The target is a DUF4314 domain-containing protein from Betaproteobacteria, and the binder is a nanobody, a single antibody domain that reaches its target mainly through three loops. The site poses a mixed chemical problem: greasy side chains sit among acidic ones, with a positively charged arginine in their midst. A binder has to cover the grease, answer the charges and still fit closely against the target's backbone.

Target sequence: MSKTARITGQVEYREGDGPGLPIRPGLVEYEESDEDVTVSWEDGDYRGSAAMPRSEWQRFLSSRDIELLD

Starting nanobody: QVQLVESGGGLVQAGGSLRLSCAASGFTVTSGDMHWYRQAPGKEREWVAAIQSSSGSTHYADSVKGRFTISRDNAKNTVYLQMNSLKPEDTAVYYCNVLMIDSSGRGSDYWGQGTQVTVSS

Computed backbone of the complex, before any changes:
Amino acid sequence: MSKTARITGQVEYREGDGPGLPIRPGLVEYEESDEDVTVSWEDGDYRGSAAMPRSEWQRFLSSRDIELLD
Amino acid sequence: QVQLVESGGGLVQAGGSLRLSCAASGFTVTSGDMHWYRQAPGKEREWVAAIQSSSGSTHYADSVKGRFTISRDNAKNTVYLQMNSLKPEDTAVYYCNVLMIDSSGRGSDYWGQGTQVTVSS
């Protein structure tokens, strides 16, 4: 059951040891688990998906780079 | 200058319908995600619905799913909110919003003045 959020600032995700990759500002869907939040979005014909630790998610909420909509 | 002007609010009985309009100027309604929010007296502003800029995909708060429909008319540069099966708890000032991306890659919000919707029991 996915929920809706809005990215308004500069938000990055990291998969493994790779470089931080930005998530574009705009509307995203998210799904929470005990340890992670999975974020998905549309970007033209491309659809992105990434997971981040809940601690990183909470940090972006605190900095107001992510706004919960639901 | 970015400008959003809401209209279509009013007094309606529970179970009734209203259609809100948001006329945009200074930008094209397909250039940013368009949102409706609402705020009842003494409460925090609440997100209602969105239509994504490029795809036109629509999203709704759980409290309005199945009753409200967001749409846009690109020729009129206008976004609409069709509200059906209205309830007293839908009473609020409804605001149109656009998130625009600035040159630094950050989003900036622009808001209309709001339109009052009052649903009587």

Residues are numbered sequentially along each chain, so the nanobody numbers follow no antibody scheme. On the target, Arg6 carries the positive charge, Pro25, Leu27 and Leu69 offer greasy surface, and Glu29, Glu42, Asp65 and Asp70 are acidic. In the starting model, the nanobody's first loop reaches Leu27, its second reaches Leu27 and Glu42, and its third lies along Arg6, Thr8, Gln10, Pro25 and Asp65. The structures and the verdicts below are all computed predictions, with no measurement behind them, and whether any of these designs really binds is unknown.

### Glutamine at position 109

Asp109 lies near the end of the nanobody's third loop. What happens with glutamine in place of Asp109, which keeps a polar side chain but drops the negative charge?

The swap is computed to be unfavorable, so the working design keeps aspartate. Asp109 forms a salt bridge with the target's Arg6; Gln109 manages only a hydrogen bond to it. His35 gains a hydrogen bond to Arg6, but the backbone hydrogen bond between Gly107 and the target's Thr8 disappears. Losing the charge pairing probably matters here.

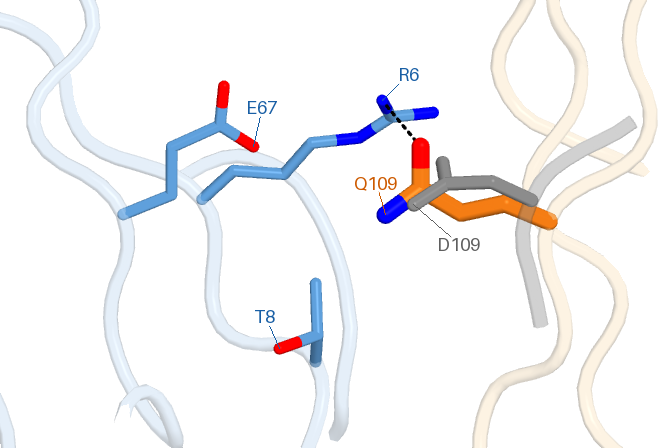
Glutamine in place of Asp109, with the old side chain in gray, the new one in orange and the target's Arg6, Thr8 and Glu67 in blue. Only one of the repeated predictions is pictured each time, with dashes for its possible hydrogen bonds; the text counts only contacts that most of the models share.

### Leucine at position 109

If the side chain at this position is greasy instead of polar, can it still serve? This variant puts leucine in place of Asp109.

It is computed to be strongly unfavorable, and aspartate stays. The salt bridge to the target's Arg6 has no replacement that can be read, because the prediction doesn't settle on a trustworthy pose. A likely reason is that leucine can neither pair with arginine's charge nor hydrogen-bond through its side chain.

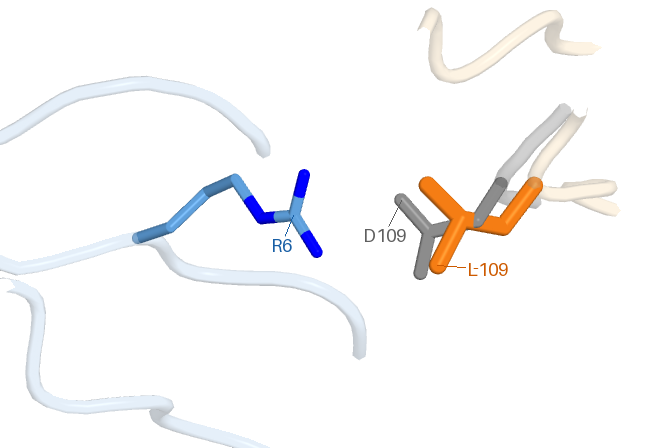
Leucine in place of Asp109, laid onto the earlier design's pose beside the target's Arg6.

### Isoleucine at position 99

Leu99 sits in the third loop. Isoleucine in place of Leu99 keeps the same atoms but moves the branch closer to the backbone. Does so small a change of shape matter?

By computation it does: the swap is unfavorable, and the working design keeps leucine. Leu99 packs against the target's Arg6, while Ile99 packs against both Arg6 and Thr8. The contact list therefore doesn't explain the drop. The shifted branch may simply fit less well.

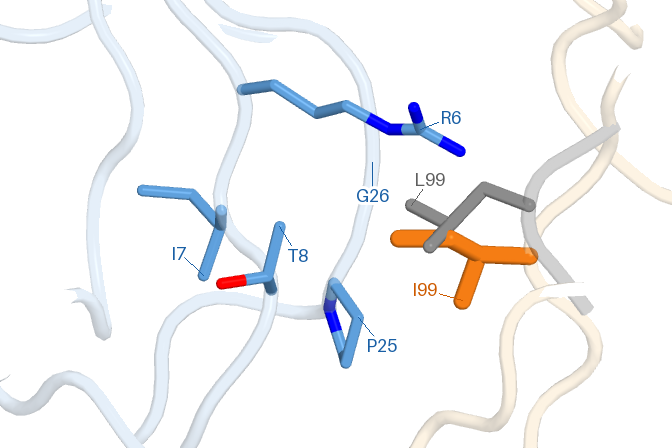
Isoleucine in place of Leu99, with the target's Arg6, Ile7, Thr8, Pro25 and Gly26.

### Tryptophan at position 109

Aromatic rings can stack on arginine. Could tryptophan in place of Asp109 exploit that?

The prediction says no, and the swap is computed to be strongly unfavorable. Aspartate remains, with its salt bridge to the target's Arg6. No reliable pose emerges for Trp109, so its contacts can't be judged. Tryptophan is both much larger than aspartate and uncharged, and either property could be at fault.

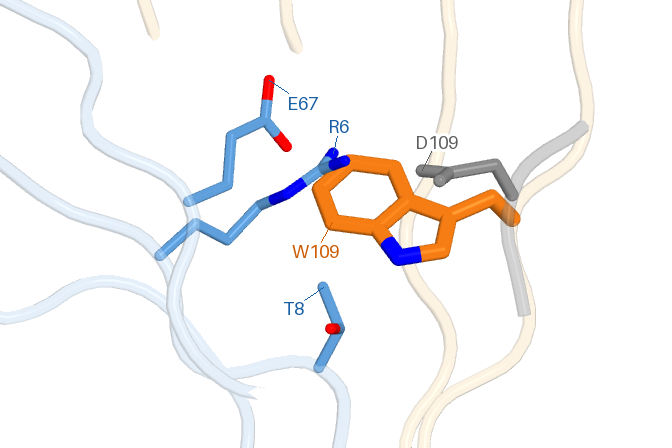
Tryptophan in place of Asp109, laid onto the earlier design's pose near the target's Arg6, Thr8 and Glu67.

### Methionine at position 99

Methionine in place of Leu99 offers a longer, unbranched, still greasy side chain. Does the extra reach help or hurt?

This variant is computed to be favorable and becomes the working design. Leu99 packs against the target's Arg6; Met99 covers Arg6 and Pro25. There are costs elsewhere, as Tyr37 loses a hydrogen bond to the target's Glu67, Asn97 loses one to Arg6, and Asp109 now lies near the like-charged Glu67. The longer side chain's wider greasy contact may outweigh them.

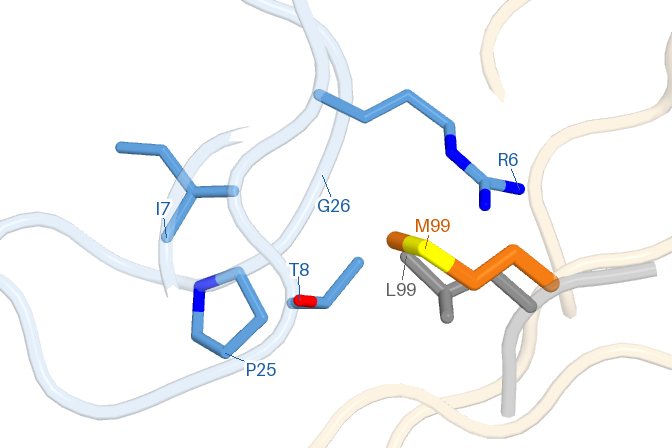
Methionine in place of Leu99, with the target's Arg6, Ile7, Thr8, Pro25 and Gly26.

### Serine at position 107

Gly107, also in the third loop, has no side chain. Is there room for the small one that comes with serine in place of Gly107?

The swap is computed to be unfavorable, and glycine stays. Gly107 shares a backbone-to-backbone hydrogen bond with the target's Thr8. In the variant, the serine side chain bonds to Thr8's backbone instead, and Arg106 loses its salt bridge with the target's Asp65. Even a small side chain may disturb this close approach.

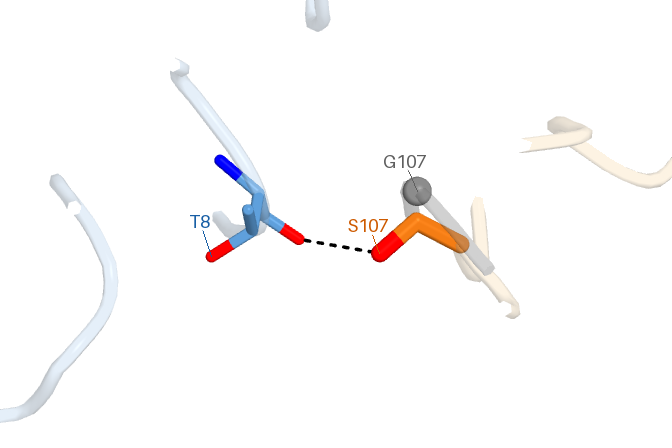
Serine in place of Gly107, beside the target's Thr8.

### Tyrosine at position 33

Asp33 belongs to the first loop. Would tyrosine in place of Asp33, a large aromatic in a partly greasy site, find something to cover?

It is computed to be strongly unfavorable, so aspartate stays. The side chain of Asp33 hydrogen-bonds to the backbone of the target's Leu27 and also packs against that residue. With tyrosine, no dependable pose is found. The ring may be too bulky for a place that a compact acid fills.

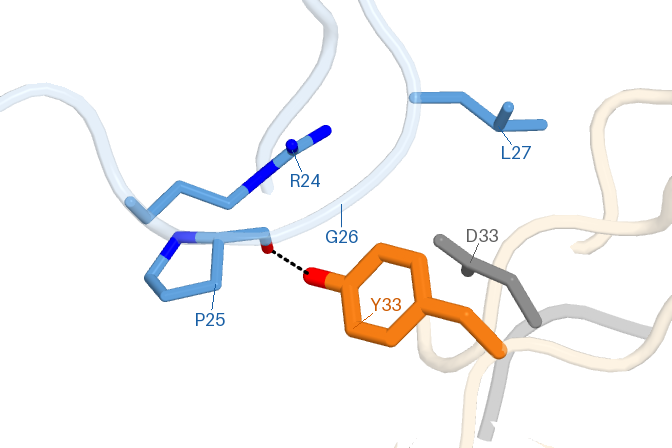
Tyrosine in place of Asp33, with the target's Arg24, Pro25, Gly26 and Leu27.

### Glycine at position 109

In the working design, Asp109 lies close to an acidic target residue, Glu67. Does removing the side chain altogether, with glycine in place of Asp109, bring relief?

No: the swap is computed to be strongly unfavorable, and aspartate is kept. The like charge near Glu67 goes, but so does the salt bridge to the target's Arg6, and the model gives no firm pose. The attraction to Arg6 seems to be worth more than the repulsion costs.

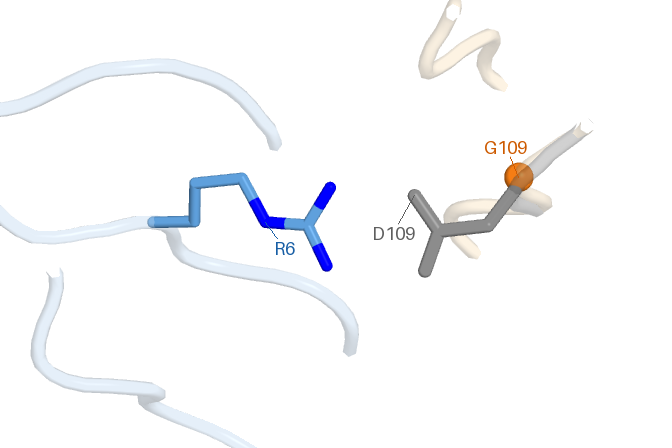
Glycine in place of Asp109, laid onto the earlier design's pose beside the target's Arg6.

### Glutamate at position 99

Position 99 lies against the target's Arg6. Might glutamate in place of Met99 add a second negative partner for that arginine?

It is computed to be strongly unfavorable, and methionine remains. Met99 packs on Arg6 and Pro25, whereas Glu99 yields no pose worth reading. One plausible reason is that a charged group is a poor substitute for a greasy one against proline.

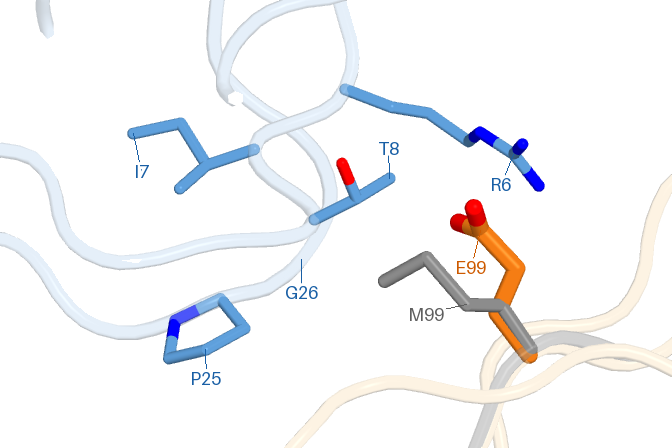
Glutamate in place of Met99, laid onto the earlier design's pose near the target's Arg6, Ile7, Thr8, Pro25 and Gly26.

### Leucine at position 107

What if position 107 carries a larger, greasy side chain? Here leucine stands in place of Gly107.

The result is computed to be strongly unfavorable, and glycine stays. The backbone pairing of Gly107 with the target's Thr8 can't be confirmed in the variant, whose pose is unreliable. Size is the likely obstacle where two backbones run this close.

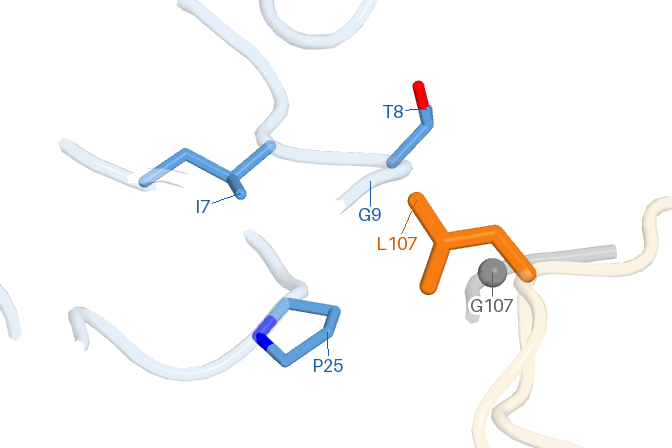
Leucine in place of Gly107, laid onto the earlier design's pose near the target's Ile7, Thr8, Gly9 and Pro25.

### Threonine at position 107

Threonine in place of Gly107 is smaller than leucine and polar like serine. Is that compromise acceptable?

Computation again finds the swap strongly unfavorable, and the working design is unchanged. As with leucine, the prediction offers no confident replacement for the backbone bond to the target's Thr8. Threonine is bulkier than serine, which may be why it fares worse.

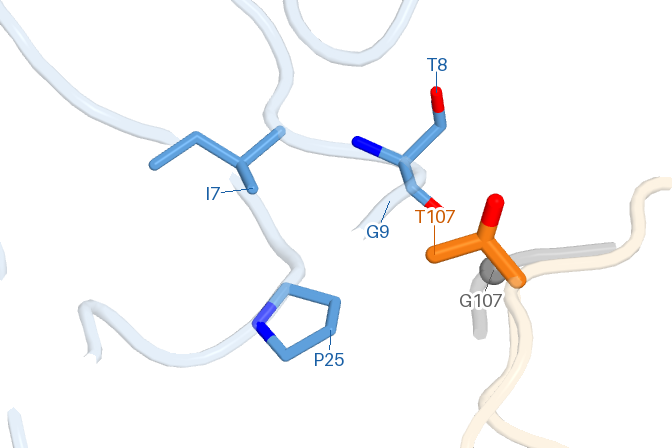
Threonine in place of Gly107, laid onto the earlier design's pose near the target's Ile7, Thr8, Gly9 and Pro25.

### Tyrosine at position 59

His59 lies at the far end of the second loop. What does a bigger aromatic do there, with tyrosine in place of His59?

The swap is computed to be favorable, and tyrosine is carried forward. In the working design, His59 packs only against the target's Glu29. Tyr59 packs against Thr4, Leu27 and Glu29. Its larger ring probably covers more of this mixed surface.

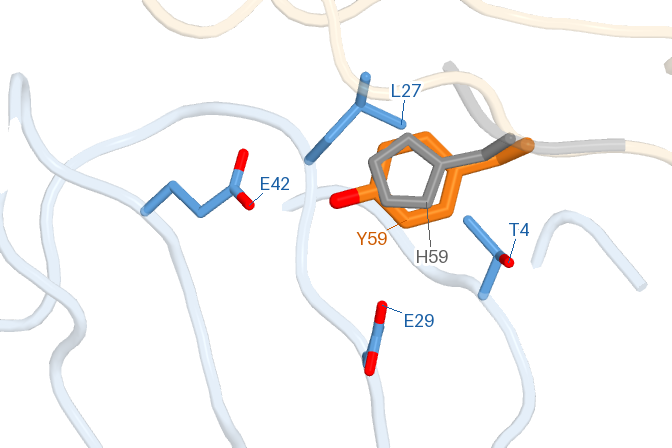
Tyrosine in place of His59, with the target's Thr4, Leu27, Glu29 and Glu42.

### Phenylalanine at position 106

Arg106 is in the third loop. Could phenylalanine in place of Arg106 trade a charge for better packing?

It is computed to be strongly unfavorable, and arginine stays. This is puzzling on contacts alone: Arg106 only grazes the target's Thr8, Gly9 and Gln10 in the current model, while Phe106 packs against Gly9 and Gln10. The lost positive charge may count, since earlier models pair Arg106 with the target's Asp65.

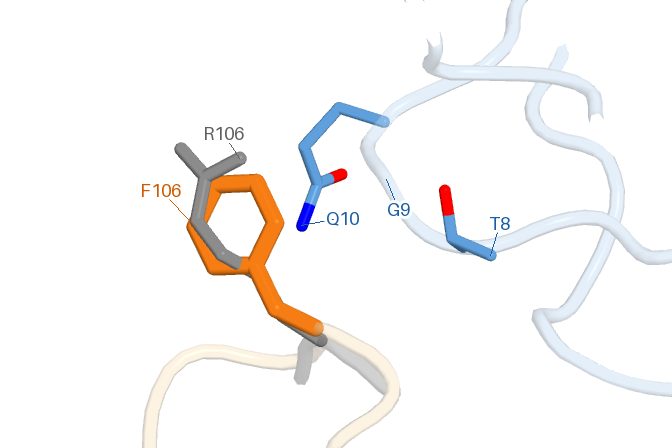
Phenylalanine in place of Arg106, with the target's Thr8, Gly9 and Gln10.

### Position 33 revisited

The working design now carries Met99 and Tyr59. Does that new setting make tyrosine in place of Asp33 acceptable?

It doesn't: the swap is once more computed to be strongly unfavorable, and Asp33 stays. Aspartate still bonds to the backbone of the target's Leu27 and packs on its side, and tyrosine still gives no settled pose. The earlier suspicion of excess bulk holds.

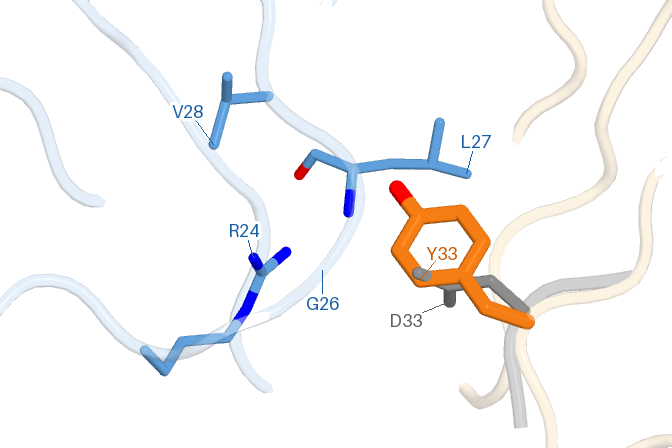
Tyrosine in place of Asp33, laid onto the earlier design's pose near the target's Arg24, Gly26, Leu27 and Val28.

### Serine at position 106

If phenylalanine is too greasy for position 106, is a small polar residue better? This variant has serine in place of Arg106.

The swap is computed to be strongly unfavorable, and arginine is retained. Its light touch on the target's Thr8, Gly9 and Gln10 shrinks to a light touch on Thr8 and Gly9. So slight a change hardly accounts for the size of the drop, though the missing positive charge again fits.

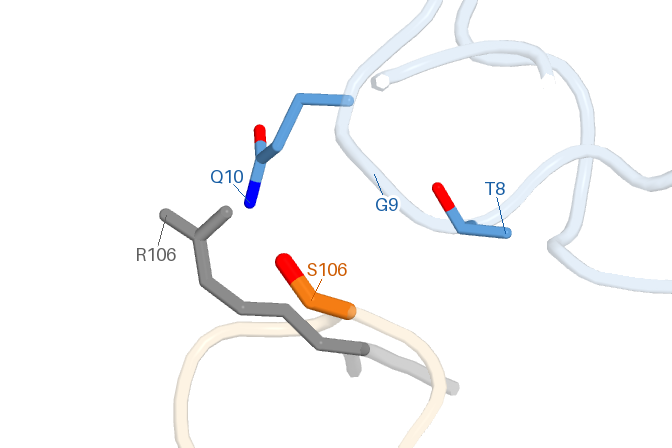
Serine in place of Arg106, with the target's Thr8, Gly9 and Gln10.

### Isoleucine at position 57

Ser57 sits in the second loop. What follows from isoleucine in place of Ser57, greasy where the original is polar?

The variant is computed to be neither favorable nor unfavorable, and the working design keeps serine. Ser57 hydrogen-bonds to the target's Glu42; Ile57 packs against it instead. Ser55 loses its own bond to Glu42, while Tyr59 gains one to Glu29. These gains and losses may roughly cancel.

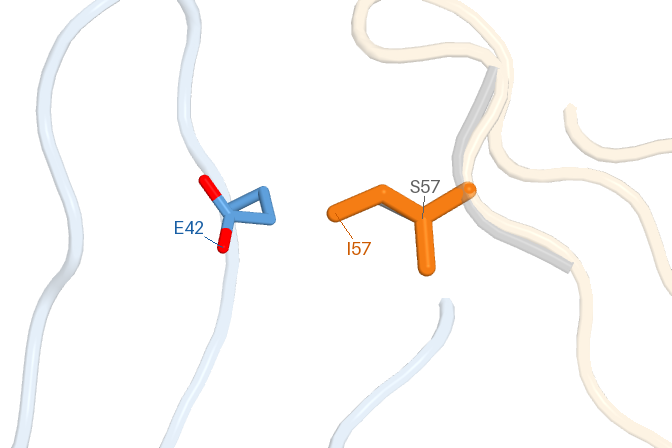
Isoleucine in place of Ser57, beside the target's Glu42.

### Glutamine at position 106

Glutamine in place of Arg106 keeps a fairly long, polar side chain without the charge. Is that enough?

It is not, according to the prediction, which computes the swap to be strongly unfavorable. Arginine stays. Its own contacts with the target's Thr8, Gly9 and Gln10 are slight, and glutamine's can't be read from an uncertain pose. Like phenylalanine and serine, glutamine lacks the positive charge, which remains the likeliest common cause.

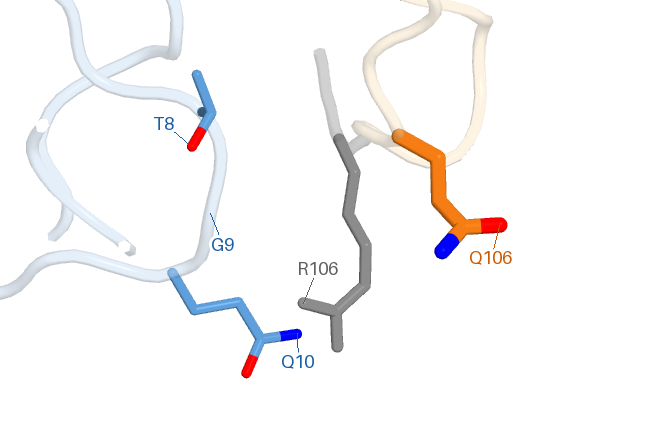
Glutamine in place of Arg106, laid onto the earlier design's pose near the target's Thr8, Gly9 and Gln10.

### Glutamine at position 59

Does position 59 need a ring, or would any mid-sized polar side chain do? The test is glutamine in place of Tyr59.

The swap is computed to be strongly unfavorable, and tyrosine stays. Tyr59 packs on the target's Thr4, Leu27 and Glu29, and no trustworthy pose shows glutamine doing the same. Without an aromatic ring, it probably covers Leu27 poorly.

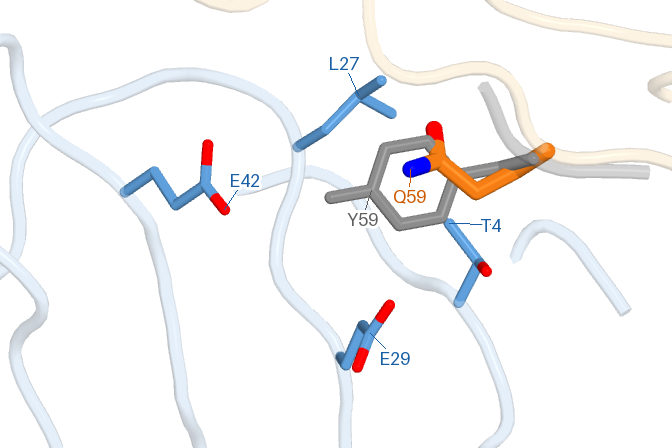
Glutamine in place of Tyr59, with the target's Thr4, Leu27, Glu29 and Glu42.

### Tyrosine at position 35

His35 is in the first loop. Does tyrosine in place of His35 fit better than it does at nearby position 33?

Here it is computed to be favorable, and the variant becomes the working design. His35 packs against the target's Leu27; Tyr35 packs against both Leu27 and Arg6. The backbone of Ser104 also gains a hydrogen bond to the target's Gln10. A larger ring that can lie against grease and arginine alike is a reasonable explanation.

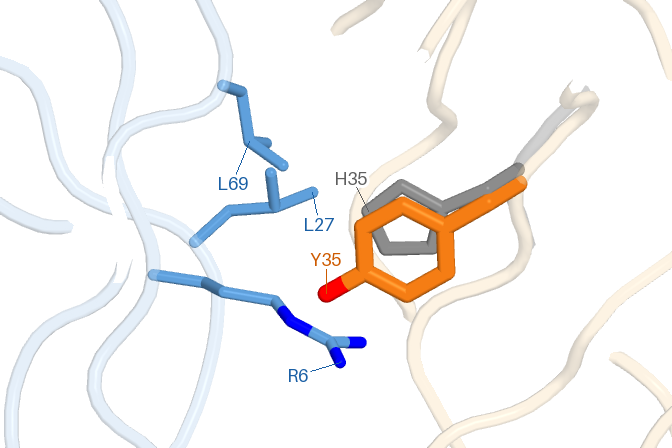
Tyrosine in place of His35, with the target's Arg6, Leu27 and Leu69.

### The design that results

This last working design is the overall best, and it is computed to be far more favorable than the start. It carries three swaps: methionine in place of Leu99, tyrosine in place of His59 and tyrosine in place of His35.

Final nanobody: QVQLVESGGGLVQAGGSLRLSCAASGFTVTSGDMYWYRQAPGKEREWVAAIQSSSGSTYYADSVKGRFTISRDNAKNTVYLQMNSLKPEDTAVYYCNVMMIDSSGRGSDYWGQGTQVTVSS

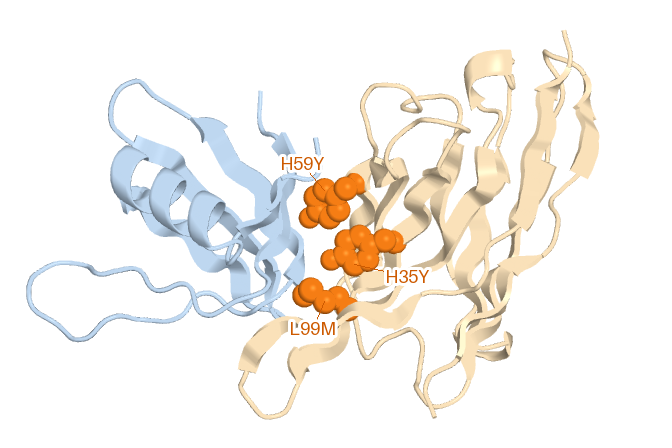
The whole final complex, target in pale blue and nanobody in pale orange, with the side chains that differ from the start as orange spheres.

### What this target wants from a binder

The predictions favor a nanobody that answers Arg6 with both charge and surface. Position 109 calls for aspartate: glutamine is computed to be worse, and leucine, tryptophan and glycine far worse. Position 99 favors a long, flexible, greasy side chain across Arg6 and Pro25, with methionine ahead of leucine, leucine ahead of isoleucine, and glutamate to be avoided.

Around Leu27, the predictions favor large aromatics in some places only. Tyrosine improves on histidine at positions 35 and 59, and glutamine fails at 59. Position 33 instead keeps its compact aspartate, which bonds to Leu27's backbone; tyrosine fails there in two settings.

Where the third loop runs along Thr8, position 107 should stay glycine, since the larger side chains do worse than serine, and serine does worse than none. Position 106 should stay arginine. Every uncharged replacement falls far behind, and a positive charge facing Asp65 is the best available guess at why, although the salt bridge isn't present in every model.

Position 57 is more forgiving, as serine and isoleucine come out about level beside Glu42. Trp47, Gln52, Ile101 and Ser104 also touch the target in the final model, but no swap tests them, so their importance remains open.